The target is a bacterial glutaredoxin, and the binder is a nanobody.

Target sequence: MAKVRMYCTRFCPYCIMAIRLLTKKGQEIEKIFVDDDPSLRDHMIEESQGRTTVPQIFIDEAHIGGYTDMVQLDHNDALDSLLTAEAAI

Starting nanobody, numbered sequentially rather than by an antibody scheme: EVQLVESGGGLVQAGGSLGLSCSASGLISRIIEMGWYRQAPGKQREFVARILDSGSIKYADTVKGRFTISRDNAKNTVYLQMNSLKPEDTAVYYCSSILLLYGRYWGQGTLVTVSS

This is the structural model for those sequences.
């Protein structure tokens, strides 16, 4: 399984949906909570190429983007192979 | 439309080496993954190696220590250096890429034959 890292806040609806999608696939998530933390939020923005919103999702350190970007990969049948790399296709 | 073009296939003796390359062209969006799969006659296509735009690399267990993947993001090109080749490595090698907006694309394949 790949390493998934996500910047999020505790009550963000897109963060909840992103966590649900990944959890349904059996993926563990390193969650980085930026609630009321301006310094950590600045780090998120820097790593996310200027994006200021949550969630921001990284798979093996590749920046995927937010929830809608991840859903698009899933719809295109590309997310599972990013998460498990060795899956037959 | 995106095209992936492989090159470098051919015939090589067991224990030998061969380098493959693959270039992406056409309507290019962000390429998250570039990689290689292979298919021997009568077998399922199998994973060989992939490299993400983060630099993260994964290899199939059957090629670890013998194959090296690298990528040149400026040229949208991925390379596979294959060393210590075995007859079991004989297959059609397919370049593959995942584009963020469009999903996975495949090349036409290049034949690698390893003779004993």
């Amino acid at each position: 399984m790949a390493k998934v890292r996500m910047y999020c806040t505790r009550f963000c609806p897109y963060c909840i949906m992103a966590i649900r999608l990944l959890t349904k696939k059996g993926q563990e998530i390193e969650k980085i909570f930026v609630d009321d933390d301006p310094s950590l939020r600045d780090h998120m923005i820097e790593e996310s190429q200027g994006r200021t919103t949550v969630p921001q999702i990284f798979i093996d350190e590749a920046h995927i983007g937010g929830y809608t970007d991840m859903v698009q990969l899933d719809h295109n049948d590309a997310l599972d192979s990013l998460l498990t790399a060795e899956a037959a296709i | 439309e995106v095209q992936l073009v492989e090159s470098g296939g051919g015939l090589v003796q067991a224990g030998g080496s061969l380098g493959l390359s693959c270039s992406a062209s056409g309507l290019i969006s962000r390429i998250i993954e570039m990689g290689w799969y292979r298919q021997a006659p009568g077998k399922q296509r199998e994973f060989v190696a992939r490299i993400l735009d983060s630099g993260s690399i994964k290899y199939a267990d059957t090629v670890k220590g013998r194959f090296t993947i690298s990528r040149d993001n400026a040229k949208n090109t991925v390379y596979l250096q294959m060393n210590s080749l075995k007859p079991e490595d004989t297959a059609v090698y397919y370049c593959s890429s995942i584009l963020l907006l469009y999903g996975r694309y495949w090349g036409q394949g290049t034949l690698v034959t390893v003779s004993s």

None of these nanobodies has been made or assayed, so every structure and outcome below is a prediction.

What does L101G, in the nanobody's CDR3, do to the starting design?

Predicted affinity is about the same, and the starting design remains the parent. Leu101 hydrogen-bonds through its backbone to the target's Gln72 and Asn76, which glycine only brushes. The binder's Tyr102 takes over the bond to Asn76 and Leu100 reaches target Ile64, while Arg30 and Ile32 lose their contacts. These shifts may roughly cancel.

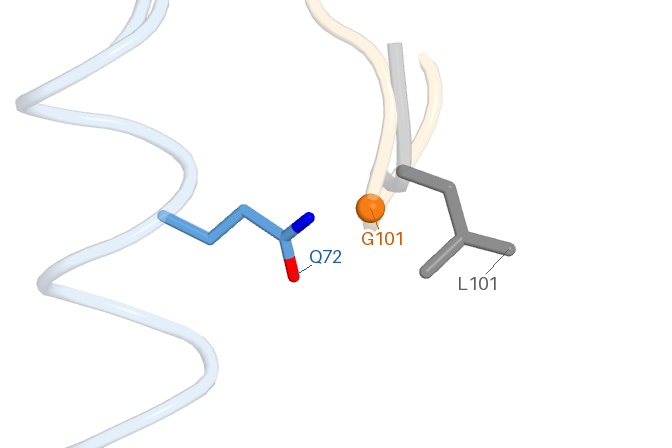
L101G beside target Gln72, with the old side chain in gray, the new one in orange and target residues in blue. Here and below, any dashes link polar atoms that lie close in one sampled model; the text goes by what most predictions agree on, which may be fewer bonds.

How does the design fare with S54K in CDR2 and Y102Q in CDR3?

The pair brings a large predicted loss. In the parent, Ser54 hydrogen-bonds to the backbone of target Asp60 and rests against Glu61 and Ala62, while Tyr102 only grazes target Asn76. The variant cannot be placed reliably on the target. Lysine may fit poorly where the small serine sits, but this trial cannot separate the two changes.

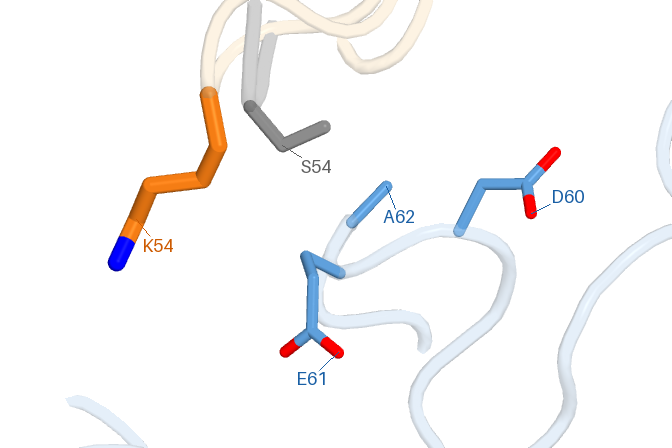
S54K with target Asp60, Glu61 and Ala62.

What follows from combining R30S in CDR1 with S56N in CDR2?

The variant comes out far behind in the prediction. The parent's Arg30 hydrogen-bonds to the backbone of target His63, and its Ser56 lies against target Asp60. Serine has much less reach than arginine, and asparagine needs more room than serine. With no dependable model of the new complex, either explanation is speculative.

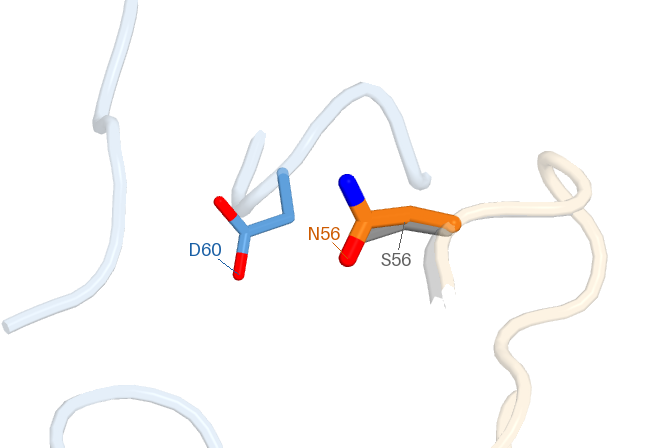
S56N next to target Asp60.

Do I32L in CDR1 and L99V in CDR3 alter the outlook?

Yes, predicted affinity is lower. Ile32 sits against the target's Ile64 and Leu73, whereas Leu32 keeps Ile64 and exchanges Leu73 for Leu82. The binder's Leu99 has only a glancing contact with Leu73, and the shorter valine has no consistent contact at all. Both changes preserve hydrophobic character, so shape may matter near Leu73.

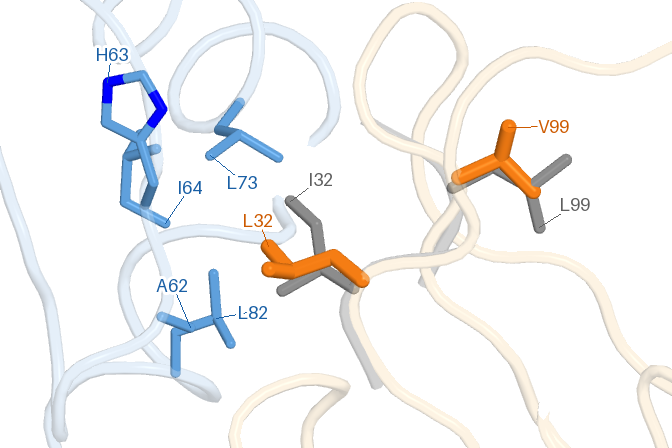
I32L and L99V with target Ala62, His63, Ile64, Leu73 and Leu82.

What is the effect of R104M in CDR3?

The score hardly moves, and the parent stays. Arg104 hydrogen-bonds to target Ser81 and lies against Ile89. Methionine cannot donate that bond and merely skims target Ala78 and Ser81. The arginine's contacts therefore seem to add little net benefit, perhaps because water competes for such a hydrogen bond.

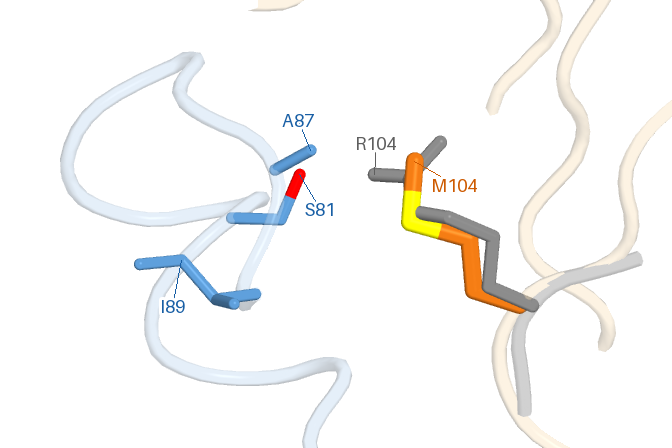
R104M near target Ser81, Ala87 and Ile89.

Where do S54Y and K58V in CDR2, together with L100N in CDR3, leave the design?

It is far inferior by the score, and no trustworthy complex emerges. In the parent, Ser54 bonds to the backbone of target Asp60, Lys58 rests on target Ala85, and Leu100 lies against target Leu73. A bulky ring at 54 or a short polar group at 100 could be disruptive, but the loss cannot be assigned to any single change.

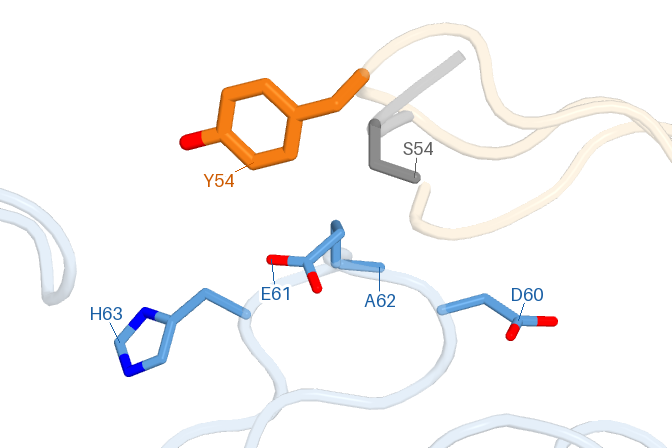
S54Y with target Asp60, Glu61, Ala62 and His63.

How do L99K and Y102F, both in CDR3, compare with the parent?

They are expected to reduce affinity. Before and after, binder position 99 just grazes target Leu73 and position 102 just grazes target Asn76. Farther away, the binder's Ser56 loses touch with target Asp60. Adding a charge and removing a hydroxyl might affect the loop itself, but the contacts do not explain the loss well.

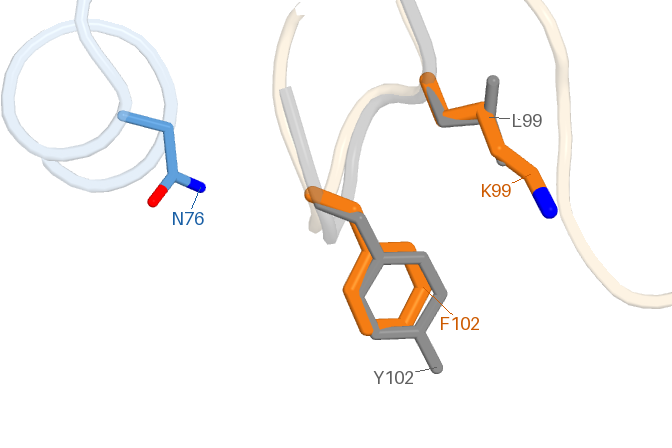
Y102F and L99K, shown with target Asn76.

What happens when L52N and S54T in CDR2 join R104Y in CDR3?

Predicted affinity is much lower, and the binding position becomes uncertain. The parent's Leu52 and Ser54 both press against target Ala62, and its Arg104 contacts target Ser81 and Ile89. Asparagine makes a nonpolar contact site polar, threonine adds a branch and tyrosine adds a ring. Any of them could be responsible.

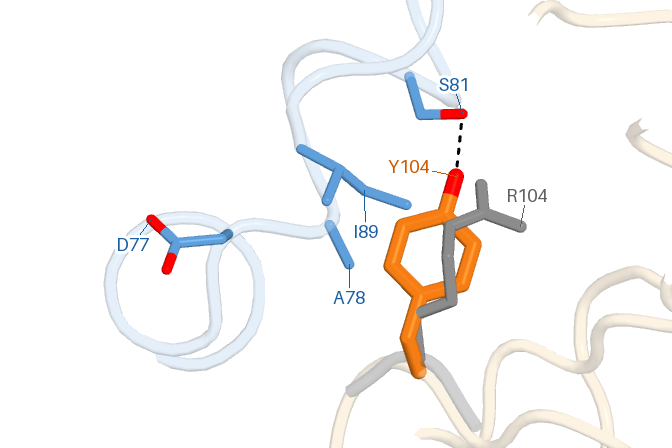
R104Y with target Asp77, Ala78, Ser81 and Ile89.

What comes of pairing D53S with K58V in CDR2?

The result is a large predicted gain, and this design becomes the parent. Ser53, like the aspartate, hardly reaches target Ala62, and Val58 rests on target Ala85 as the lysine did. The binder's Leu100 picks up target Ile64, while Ile32 lets go of it, Arg30 loses its bond to target His63, and Ser56 leaves target Asp60.

These contacts do not account for so large a gain. Removing a negative charge near the target's acidic Asp60 and Glu61 may help, as may putting nonpolar valine against alanine, but neither change is tested alone.

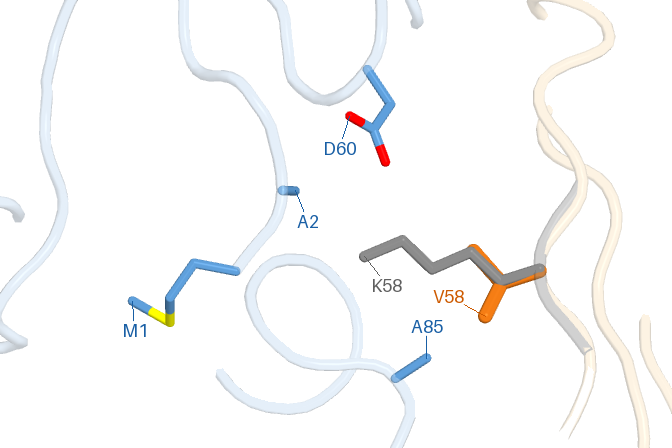
K58V with target Met1, Ala2, Asp60 and Ala85.

How does this parent respond to Y102R in CDR3?

It falls far behind in the prediction. Tyrosine and arginine alike make only marginal contact with target Asn76, but the neighboring Leu101 loses its backbone hydrogen bond to that residue. This suggests that, with these neighbors, arginine shifts the loop without supplying a contact of its own.

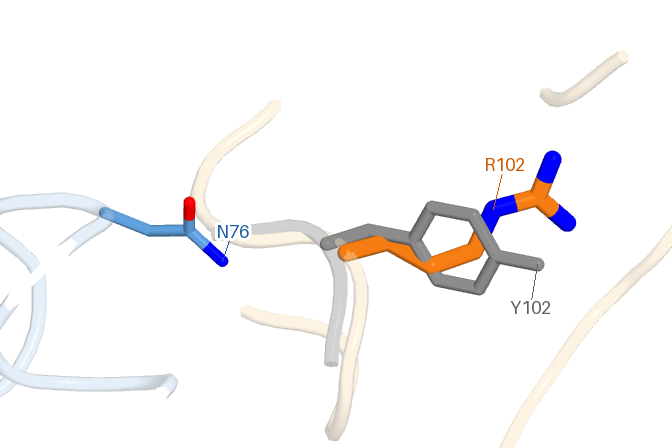
Y102R beside target Asn76.

What is the outcome of I32A in CDR1 with L101Y and Y102S in CDR3?

The design is much inferior by the score, with no reliable bound arrangement. The parent's Ile32 lies against target Leu73 and Leu82, its Leu101 meets target Gln72 and bonds to Asn76, and its Tyr102 brushes Asn76. Alanine could leave a hydrophobic gap, and relocating the ring could reshape CDR3, though their separate effects are unknown.

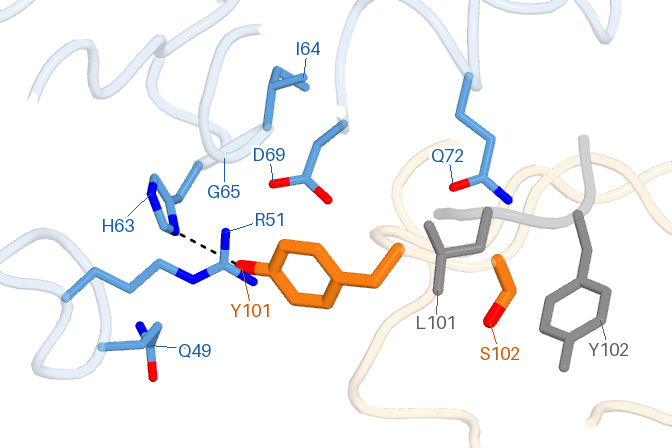
L101Y and Y102S with target residues including Ile64, Asp69 and Gln72.

What does E33Y in CDR1 do?

This change is expected to enhance affinity, and it is carried forward. Glu33 scarcely reaches target Leu82, whereas Tyr33 settles against both Ser81 and Leu82. An uncharged side chain with a broad nonpolar surface plausibly suits the leucine better than a carboxylate does. The gain comes even though the binder's Leu101 loses its backbone bond to target Asn76.

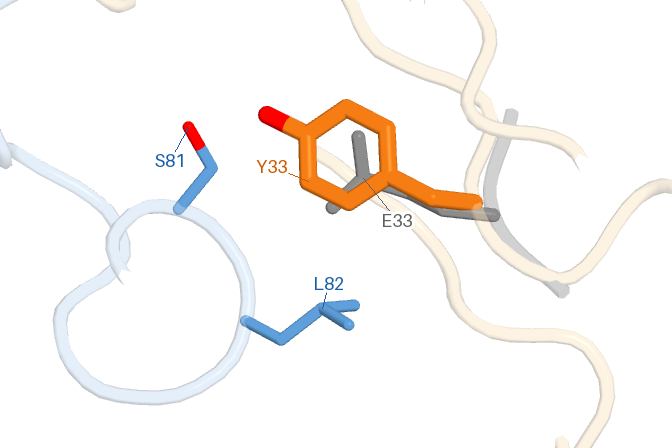
E33Y with target Ser81 and Leu82.

What if the same position changes again, with Y33L?

The two designs are about level in the prediction, so Tyr33 stays. Leucine keeps the contact with target Leu82 but not with Ser81. Elsewhere, the binder's Leu100 gains target Leu73 and its Arg104 loses target Ile89. Covering Leu82 thus seems more important than having a ring or a hydroxyl.

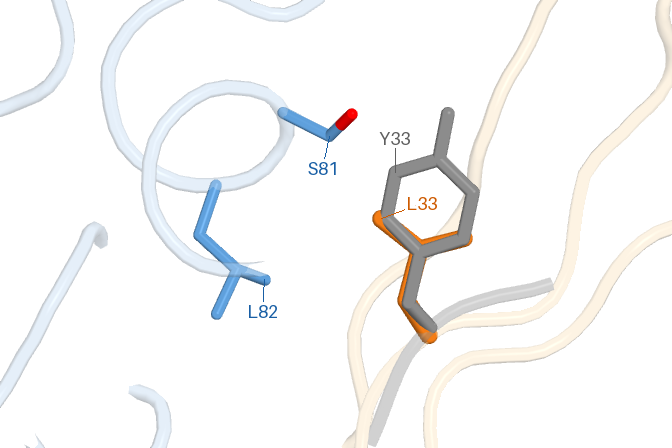
Y33L with target Ser81 and Leu82.

How do L100R, L101G and Y102R perform together in CDR3?

They come out ahead in the prediction, and all three enter the parent. Leu100 lies against target Ile64. Arg100 keeps that contact, extends to Gly65 and Asp69, and hydrogen-bonds to the backbone of His63. Position 101 remains only lightly in touch with the target. Arg102 makes a backbone hydrogen bond to target Asn76, which Tyr102 only brushed, while the binder's Ile32 loses target Leu73.

In earlier parents, L101G alone was neutral and Y102R alone was a large predicted loss. Glycine's flexibility may let the arginines settle, but the credit belongs to the combination.

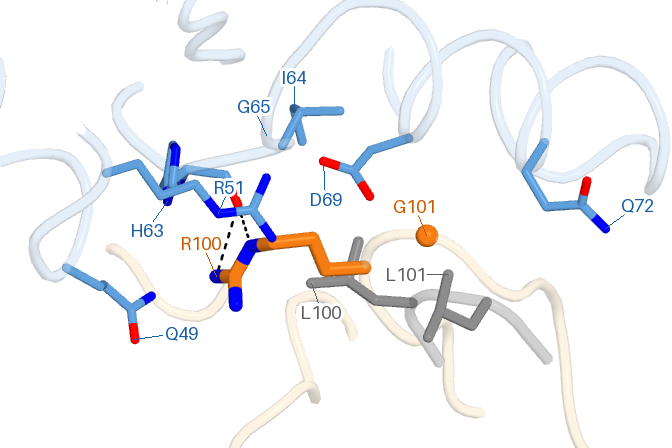
L100R and L101G with target residues including His63, Ile64, Gly65 and Asp69.

What results from S53Q in CDR2 and I98A in CDR3?

There is a large predicted loss, and the complex cannot be modelled with confidence. The parent's Ser53 only skirts target Ala62 and His63, while its Ile98 fits against target Ala78 and Leu82. Trimming isoleucine to alanine probably removes useful hydrophobic contact, although the longer glutamine may also contribute.

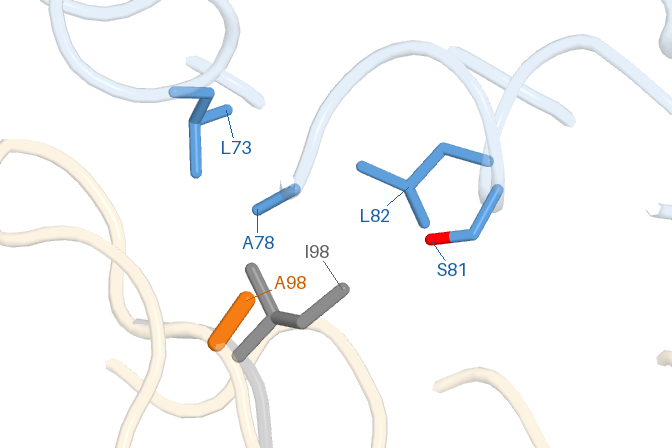
I98A with target Leu73, Ala78, Ser81 and Leu82.

Where does the design stand after S53E in CDR2 and G101S in CDR3?

Its predicted affinity is far lower. Glu53 does not retain even the serine's faint contacts with target Ala62 and His63. Ser101 forms a hydrogen bond to target Asp69, which glycine only grazed, but the binder's Arg100 loses its contact with that aspartate. Disturbing Arg100, or restoring a negative charge at 53, may outweigh the new bond.

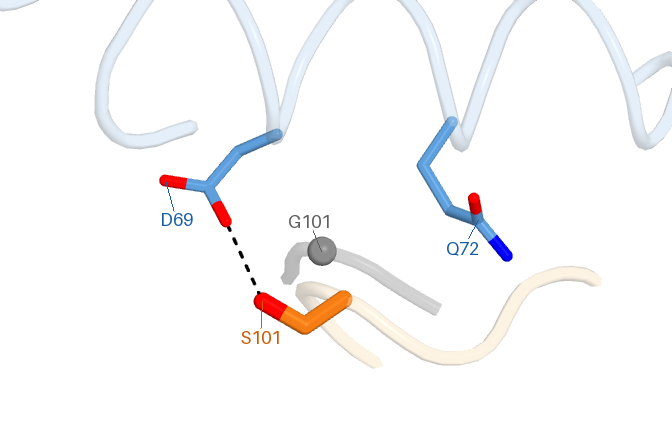
G101S near target Asp69 and Gln72.

What do I32V in CDR1 and G101D in CDR3 bring?

Together they are expected to reduce affinity greatly. Ile32 rests on target Leu82, whereas Val32 contacts target Ile64 instead. Unlike glycine, Asp101 puts a negative charge close to target Asp69. The binder's Arg100 also loses Asp69 and lies near the target's positive Arg51. Repulsion between like charges is a plausible cause, though the valine's share is unknown.

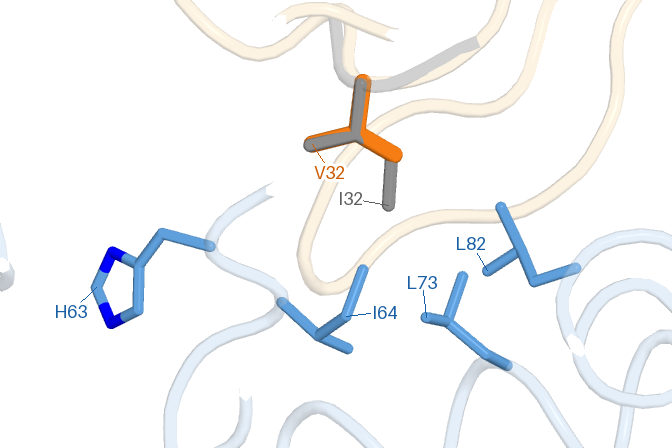
I32V with target His63, Ile64, Leu73 and Leu82.

How does S54R in CDR2 fare by itself?

It is inferior by the score. Ser54 bonds to the backbone of target Asp60 and touches Glu61 and Ala62, but Arg54 keeps only Glu61. The binder's Arg50 also loses its salt bridge to Asp60. New contacts from binder Ser56 to Asp60 and from binder Tyr33 to target Ser81 apparently do not compensate. Despite the acidic surroundings, serine's close fit seems to matter more than a positive charge.

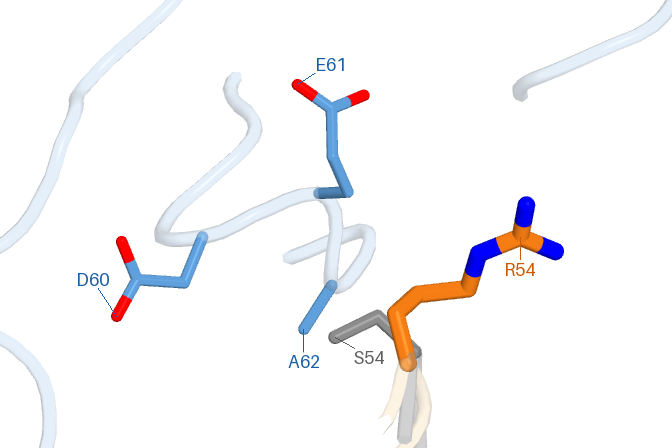
S54R with target Asp60, Glu61 and Ala62.

What difference does R100F in CDR3 make?

It comes out behind in the prediction. Phenylalanine covers the same target residues as arginine, namely His63, Ile64, Gly65 and Asp69, and also reaches Arg51. However, it cannot donate the hydrogen bond to the His63 backbone and offers no positive charge near Asp69. In this parent, those polar features appear to be worth more than extra contact surface.

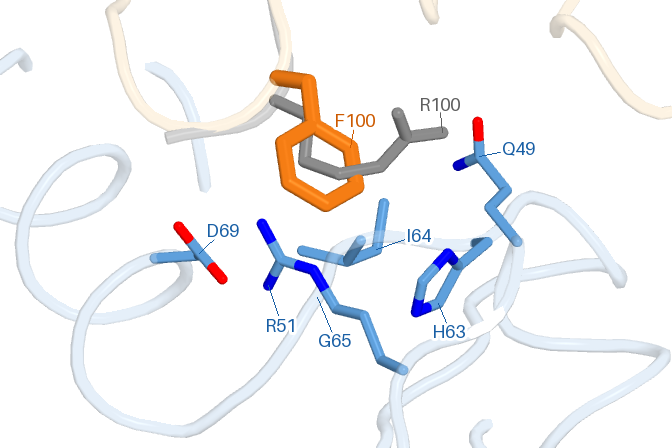
R100F with target residues including Arg51, His63, Ile64, Gly65 and Asp69.

The best design overall carries E33Y, D53S, K58V, L100R, L101G and Y102R. It is far superior to the start by the score, and its interface is modelled with confidence.

Final nanobody sequence: EVQLVESGGGLVQAGGSLGLSCSASGLISRIIYMGWYRQAPGKQREFVARILSSGSIVYADTVKGRFTISRDNAKNTVYLQMNSLKPEDTAVYYCSSILRGRGRYWGQGTLVTVSS

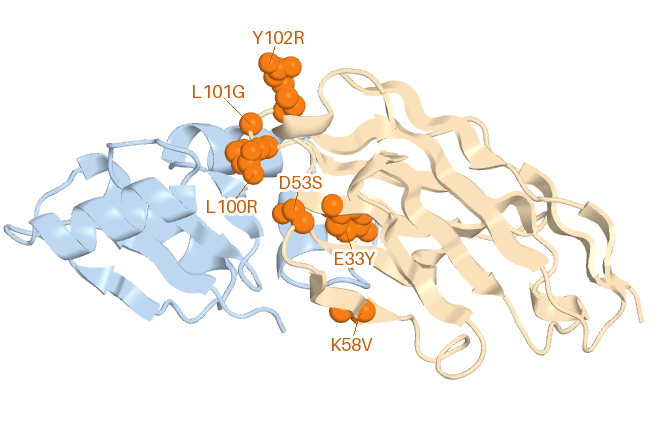
The whole final complex, with the target in pale blue, the binder in pale orange and the side chains that differ from the start as orange spheres.

The predictions favor nonpolar cover for the target's Leu82 and Ala78. The binder supplies it with Ile32, Ile98 and a sizeable uncharged residue at 33, where tyrosine and leucine perform similarly. Binder Val58 and Phe47 cover target Ala85, while framework Tyr37 and Trp106 meet target Ile89, although the framework contacts are not tested.

Along the target's Asp60 to Ala62, the favored binder has Arg50 for a salt bridge, Leu52 for nonpolar contact, a small neutral serine at 53, and Ser54 for a hydrogen bond to the target backbone. In CDR3, it has Arg100 reaching target His63 and Asp69, glycine at 101, and a backbone bond from position 102 to target Asn76. Position 104 tolerates methionine in place of arginine.

The predictions argue against a larger side chain at binder position 54, phenylalanine in place of Arg100, and Arg102 without its accompanying loop changes. More tentatively, since the evidence comes from combined changes, they disfavor shrinking Ile32 or Ile98 and placing acidic side chains at 53 or 101, near negatively charged parts of the target.